# Substitutions in a minibinder against a tetratricopeptide repeat protein

How do you cover a surface where greasy methionine, leucine and phenylalanine side chains sit beside amides and charges? Burying hydrocarbon generally pays, while taking water from a polar group costs energy unless it finds a new partner. That is the problem this site on a tetratricopeptide repeat protein poses for a 72-residue minibinder.

Target: MLTILPGSRFALQWRGLPGRPCSNQGPIMLESLEKMLSQGMDNPMLRFGLGKGYLDAGQPGRAAQHLRRCVELDPKYSAAWKLLGKALQADGDKQGAHEAWESGIAAANARGDKQAEKEMSVFLRRLDRLTPD

Starting binder: QEEEEDIEKMSPEEKKKRGEEMFKNVKKLAKKLGKNLLPKISLEELKDFFGDEDIFLEFLRSIAEELEKMKQ

Predicted complex (target, then binder):
């Protein structure tokens, strides 16, 4: 949730923020990444990029397919587990999201990435509150 | 200068400089191999796409490694 702070020049301005323009390049980015894949490049970073691109494009099912391959190639990649869970949740697969974030927490712990571990723990808590089971 | 093996240990200034160098190198390698892998995508757009500088640098490294293998 974005908080408006009086006197902060950067709280409401998206100028110079790194994340703003990427949605305008979604189709071109996906086309480039798919081309790399078609040329025999199949590695965790390429799959992660494809997953992020499809998630940004509102295709969480496609995103999850690539992110599953990503963590298959590199099971210790905690950022990929985090994004996989987000894609599965957006695709309506709450059980899959739960499993992905549990695995992501384990991967983040093994790498000493306490921020990612905490972040995915929060995601799991929220998911459990929204699902009666 | 380090050999680009320890991205996580780089300072923010080193990461920025290295990212600029790696982006140019990936495009140069791709062109020499007759490939056009990142057309019309600026360094800043690619960096913003990943949203994390370490992930962005790891991506560039992984693509450069694939291109080097193709160059053999």
């Amino acid at each position: 949730m974005l908080t408006i702070l009086p006197g902060s020049r950067f709280a409401l301005q998206w100028r110079g923020l790194p994340g703003r323009p990427c949605s305008n390049q979604g189709p071109i980015m996906l086309e480039s990444l798919e081309k790399m894949l078609s040329q025999g490049m199949d590695n965790p970073m390429l799959r992660f990029g494809l997953g992020k691109g499809y998630l940004d494009a509102g295709q969480p099912g496609r995103a999850a397919q690539h992110l599953r391959r990503c963590v298959e190639l590199d099971p210790k990649y905690s950022a990929a587990w985090k994004l996989l869970g987000k894609a599965l949740q957006a695709d309506g697969d709450k059980q899959g999201a739960h499993e992905a974030w549990e695995s992501g927490i384990a991967a983040a712990n093994a790498r000493g990435d306490k921020q990612a571990e905490k972040e995915m723990s929060v995601f799991l808590r929220r998911l459990d509150r929204l699902t009666p089971d | 200068q380090e050999e680009e093996e320890d991205i996580e240990k780089m300072s923010p200034e080193e990461k920025k400089k290295r990212g600029e160098e790696m982006f140019k190198n990936v495009k140069k390698l791709a062109k020499k191999l007759g490939k056009n892998l990142l057309p019309k995508i600026s360094l800043e757009e690619l960096k913003d796409f990943f949203g994390d500088e370490d992930i962005f640098l790891e991506f560039l490294r992984s693509i450069a490694e694939e291109l080097e293998k193709m160059k053999q």

All structures and outcomes here are computed, and none comes from an assay. Each design makes substitutions in the running best binder, and they carry forward only if it ranks higher.

## E45I and E66R

With E45I and E66R, the binder likely ranks below the starting design. Ile45, in helix 2, still touches target Gln25 but cannot hydrogen-bond to it. Arg66, in helix 3, trades a hydrogen bond to target Asn43 for one to the Gly40 backbone. Either change could be responsible.

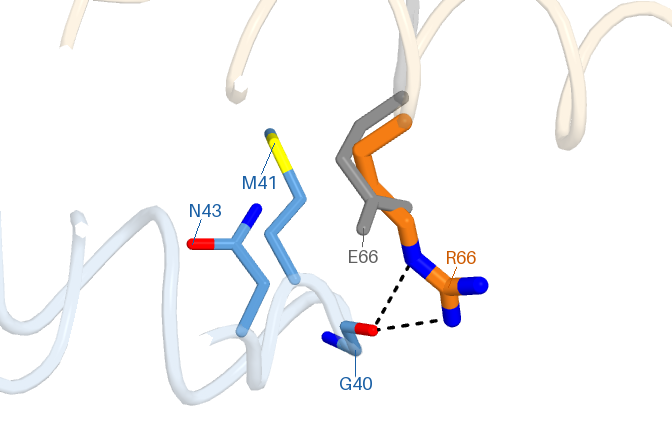
E66R near target Gly40, Met41 and Asn43, with the old side chain gray, the new one orange and target residues blue. Dashes in these pictures mark polar contacts in a single prediction; the text goes by what most predictions agree on, which may be fewer bonds.

## P39H and M70V

P39H and M70V leave the predicted interaction about as it was. The binder's loop residue Pro39 only grazes target Ile28 and Ser32, while its Met70 rests on target Met41. Neither replacement holds a steady contact, suggesting that these positions contribute little.

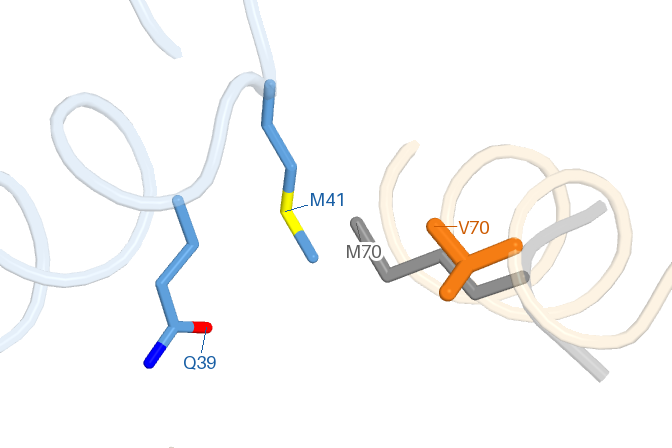
M70V beside target Gln39 and Met41.

## E45S and S62N

The calculations indicate that E45S and S62N disfavor complex formation. Both positions keep their packing but lose their hydrogen bonds, to target Gln25 and Asn43 respectively. Binder Glu66 also loses its bond to Asn43, so unpaired polar groups may explain the decline.

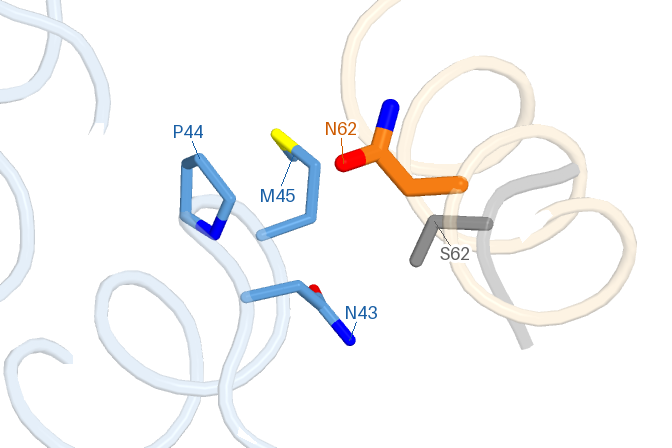
S62N beside target Asn43, Pro44 and Met45.

## K35L, E45D and E58R

After K35L, E45D and E58R, the binder is expected to gain affinity, and all three carry forward. Leu35, in the loop, keeps the contact with target Gln39, and the shorter Asp45 touches target Gln25 without the hydrogen bond. Arg58, in helix 3, stays on target Met45 and adds packing on Tyr77 and a salt bridge to Asp74. That extra reach may help, but no substitution is tested alone.

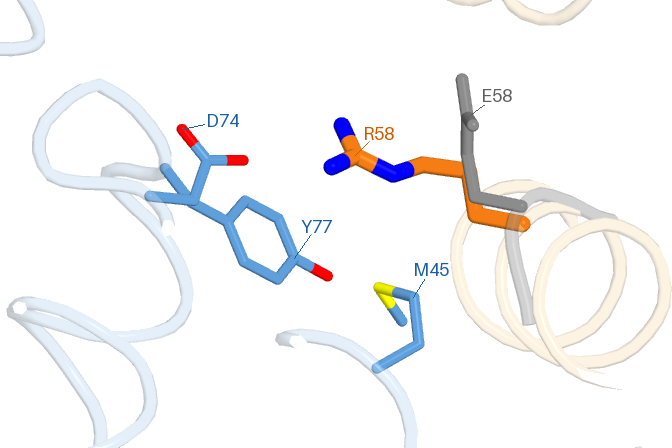
E58R with target Met45, Asp74 and Tyr77.

## L38F, K40H and M70L

With L38F, K40H and M70L, the binder likely ranks alongside the running best. In the loop, Phe38 stays on target Met29 but exchanges Met36 for packing and a backbone hydrogen bond at Ser32. Binder positions 40 and 70 remain marginal. The loop gains contacts while binder Phe59 leaves target Met36 and binder Glu66 loses its bond to target Asn43, so the effects may cancel.

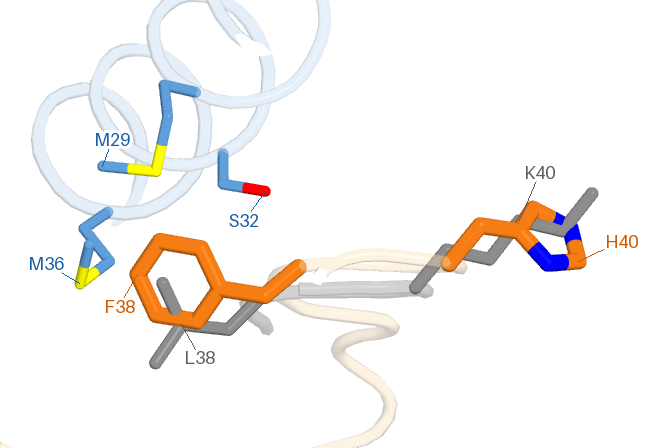
L38F and K40H with target Met29, Ser32 and Met36.

## L38I and R58V

Due to L38I and R58V, the modelled interaction is undermined. Binder Leu38 lies against target Met29 and Met36, whereas the beta-branched isoleucine only brushes Ser32 and Met36. Val58 keeps target Met45 but cannot reach Tyr77 or Asp74. New backbone hydrogen bonds from the binder's loop apparently fail to compensate.

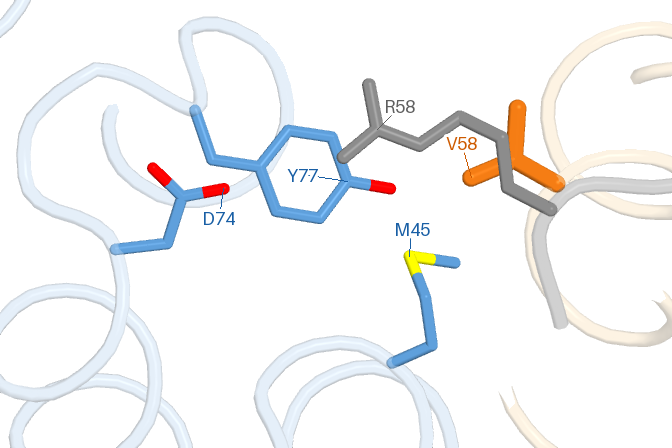
R58V with target Met45, Asp74 and Tyr77.

## R58E and S62A

The calculations indicate that R58E and S62A are roughly neutral toward complex formation. Both positions still touch target Met45, but give up their links to Asp74, Tyr77 and Asn43, while binder Phe59 gains target Leu46. Either those links matter little, or alanine offsets their loss.

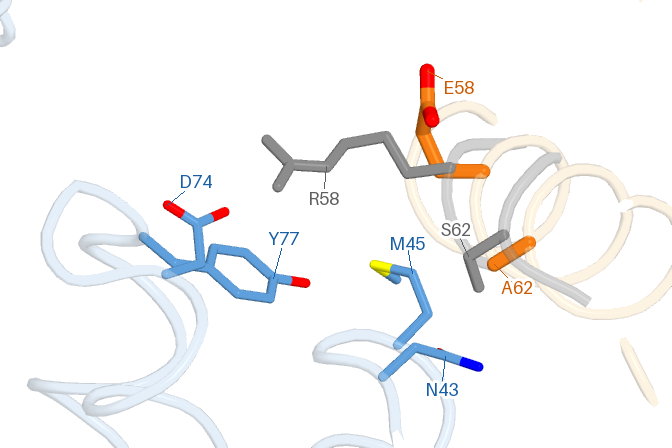
R58E and S62A with target Asn43, Met45, Asp74 and Tyr77.

## I55E and K69R

After I55E and K69R, predicted affinity rises, and both join the running best. Glu55, in helix 3, preserves isoleucine's packing on target Phe48 and adds a hydrogen bond to Tyr77. Arg69 merely grazes target Gly40, making position 55 the likelier contributor. Elsewhere, binder Phe59 gains target Leu46, and binder Phe49 loses its backbone hydrogen bond to target Lys52.

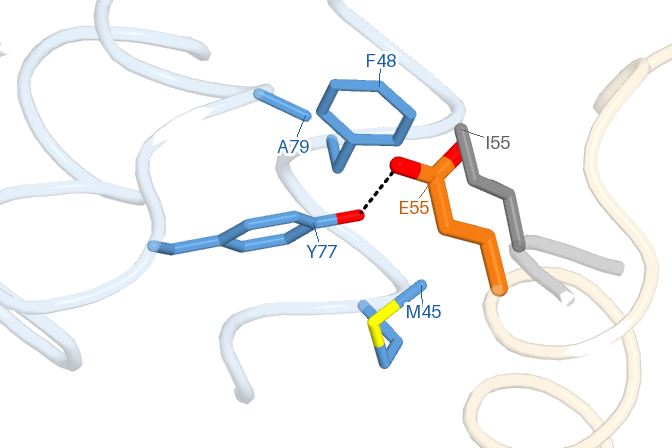
I55E with target Met45, Phe48, Tyr77 and Ala79.

## L35K and E55D

With L35K and E55D, the binder probably ranks level with the running best. Lys35 adds a hydrogen bond to its packing on target Gln39. Asp55 shifts from target Phe48 to Met45 and Tyr77 while keeping the Tyr77 hydrogen bond, so a shorter acid seems acceptable here.

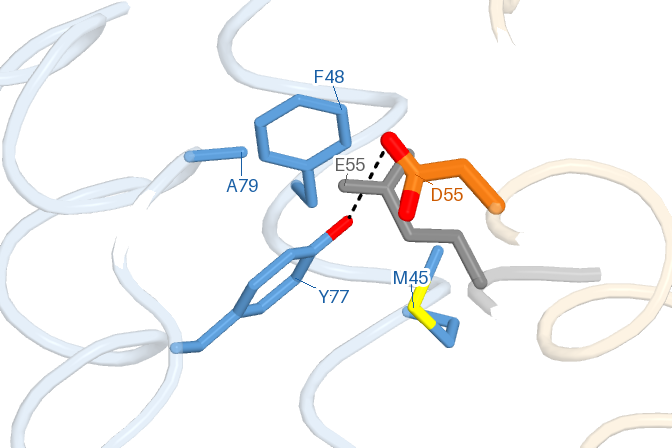
E55D with target Met45, Phe48, Tyr77 and Ala79.

## L35I and L37M

L35I and L37M severely undermine the predicted interaction. Ile35 still meets target Gln39, while Met37 keeps target Met36 and swaps Lys35 for Met41. Binder Phe49 regains its backbone bond, but helix 3 loses its contact with target Leu46 and the bond from its Glu66 to target Asn43. The altered loop may unsettle that helix, though the contacts hardly explain so large a drop.

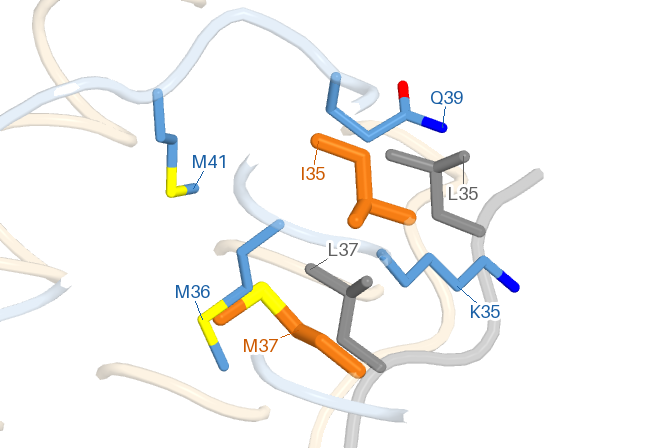
L37M and L35I with target Lys35, Met36, Gln39 and Met41.

## I41F, E55D and E66D

In the calculations, I41F, E55D and E66D disfavor complex formation. Phe41, in the loop, covers target Ile28 and Met29 as isoleucine does. Both shortened acids keep their hydrogen bonds, although Asp55 moves from target Phe48 to Met45. The contacts offer no clear cause, but E55D's earlier tolerance casts suspicion on the other two.

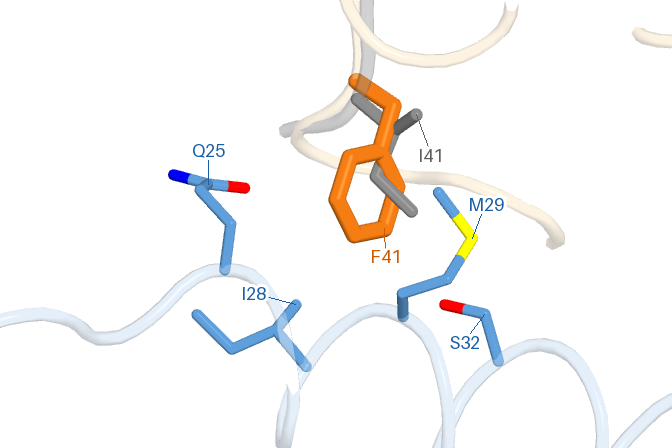
I41F with target Gln25, Ile28, Met29 and Ser32.

## E8R, F49R and E66D

After E8R, F49R and E66D, a large loss in affinity is expected, and the binder can no longer be placed reliably. In the running best, Phe49 of helix 2 lies against target Met29, Leu33, Gly49, Lys52 and Gly53. Glycines leave room for a flat ring, and a charge would probably be costly to bury there. E8R also removes the acid that pairs with target Arg111, so the blame may be shared.

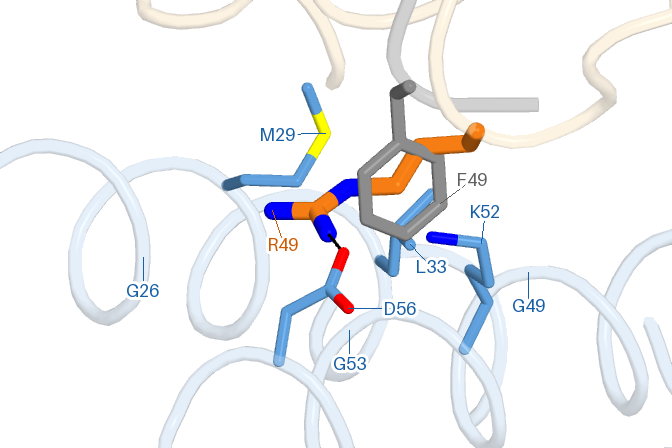
F49R with target Met29, Leu33, Gly49, Lys52, Gly53 and Asp56.

## L35A and E55A

With L35A and E55A, the binder likely ranks far below the running best. Ala35 scarcely reaches target Gln39, and Ala55 only skims target Met45, Phe48 and Tyr77, with no hydrogen bond. A methyl group appears too short at one or both positions.

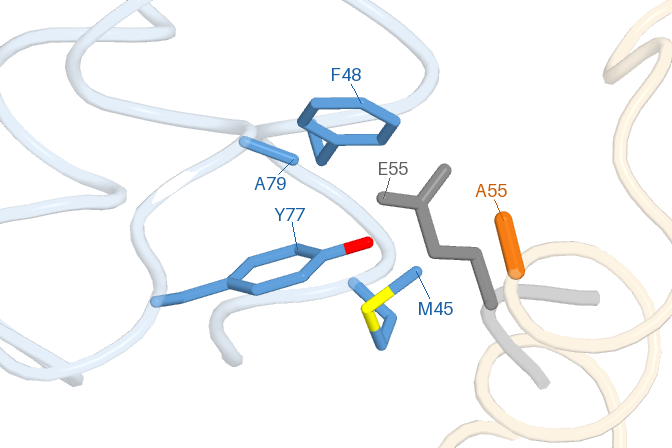
E55A with target Met45, Phe48, Tyr77 and Ala79.

## I41V and F59S

Due to I41V and F59S, the computed interaction is greatly weakened, leaving no trustworthy bound structure. Phe59, in helix 3, normally sits among target Leu33, Met36, Met45 and Leu46, a greasy patch that a small polar serine cannot fill. This is the likelier cause, though valine also trims the side chain covering target Ile28 and Met29.

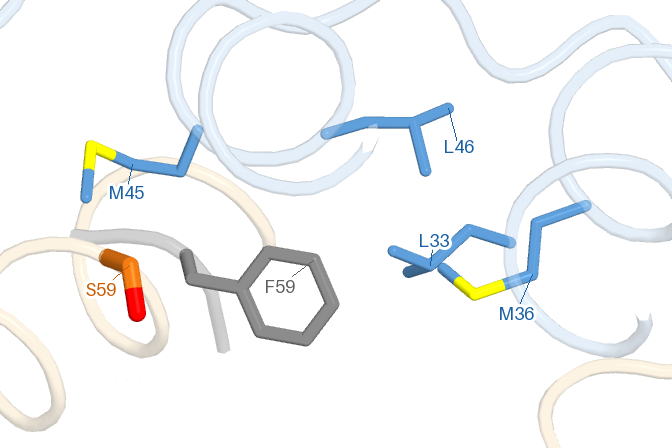
F59S with target Leu33, Met36, Met45 and Leu46.

## L35K and E66S

The calculations indicate that L35K and E66S work against complex formation. Lys35 still touches target Gln39, and Ser66 keeps both the packing on target Met41 and the hydrogen bond to Asn43. The contacts leave this loss unexplained.

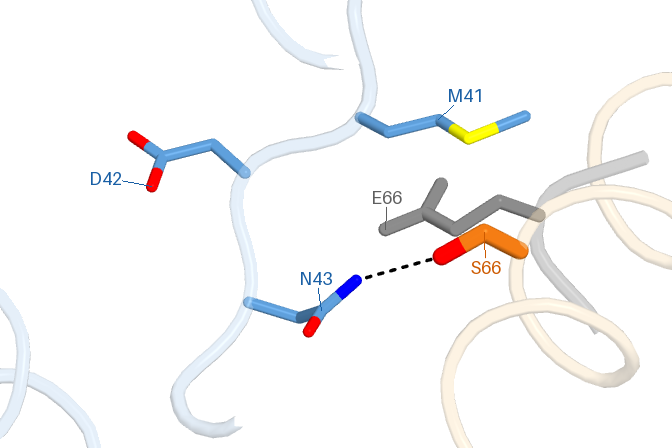
E66S with target Met41, Asp42 and Asn43.

## F50Q, I63E and L67I

After F50Q, I63E and L67I, predicted affinity falls sharply, and the binder's placement becomes uncertain. In the running best, Phe50 covers target Phe48 and Gly49, Ile63 covers target Met36 and Met41, and Leu67 also meets that Met41. Putting an amide and a charge against these nonpolar surfaces plausibly does most of the damage.

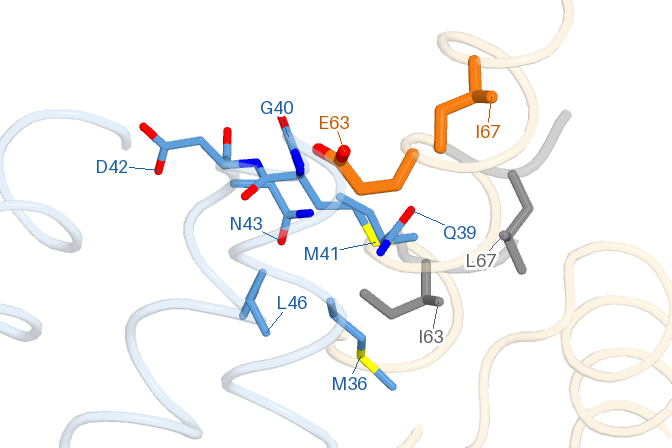
I63E and L67I laid onto the earlier design's pose, near target Met36, Gln39, Met41 and Leu46.

## S62A and A64V

With S62A and A64V, the binder likely ranks above the running best, and both are kept. In helix 3, Ala62 exchanges a hydrogen bond to target Asn43 for packing on Met45, and binder Glu66 gains a bond to the target's Asp42 backbone. Binder position 64 has no steady target contact before or after, though an indirect contribution is possible.

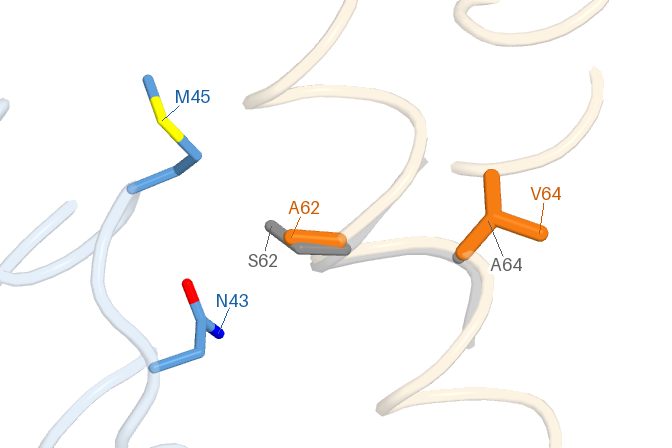
S62A and A64V with target Asn43 and Met45.

## K31R and L46I

K31R and L46I leave the modelled interaction essentially undisturbed. Position 31, in helix 1, makes no lasting target contact with either side chain. Ile46, in helix 2, loosens the contact with target Met29, and binder Phe49 loses target Lys52, apparently at little cost.

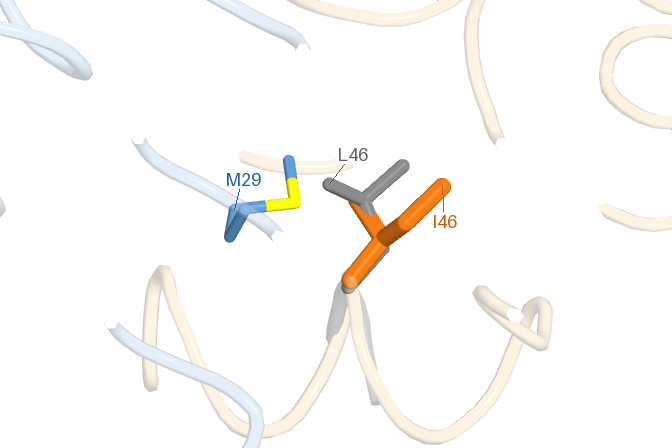
L46I beside target Met29.

## The resulting binder

The best design overall carries K35L, E45D, I55E, E58R, S62A, A64V and K69R. It is predicted to bind far better than the start, with a confidently modelled interface.

Final binder: QEEEEDIEKMSPEEKKKRGEEMFKNVKKLAKKLGLNLLPKISLEDLKDFFGDEDEFLRFLRAIVEELERMKQ

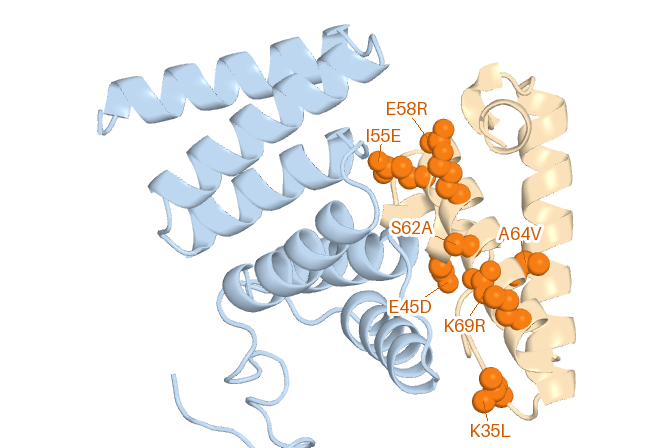
The final complex, with the target pale blue, the binder pale orange and side chains that differ from the start as orange spheres.

## What this target wants

The predictions favor a hydrophobic center. Binder Phe49 and Phe50 cover the target helix around Gly49, binder Phe59 fills the methionine and leucine patch, and binder Ile63 and Leu67 cover target Met41. In the binder's loop, they favor leucine at 35, 37 and 38 and isoleucine at 41, although Lys35 and Phe38 each appear in a neutral design.

At the rim, the favored binder has an acid at 55 for target Tyr77, glutamate at 66 for target Asp42 and Asn43, an acid at 45 near target Gln25, and alanine at 62 against target Met45. Binder Arg58 also rests on that methionine, but its salt bridge is absent from the final model and looks optional.

Above all, the predictions argue against polar or charged replacements in the center. They also disfavor cutting binder positions 35 and 55 down to alanine, and assuming that isoleucine or methionine can stand in for the loop leucines. Every design changes several residues, so these preferences for single positions remain inferences.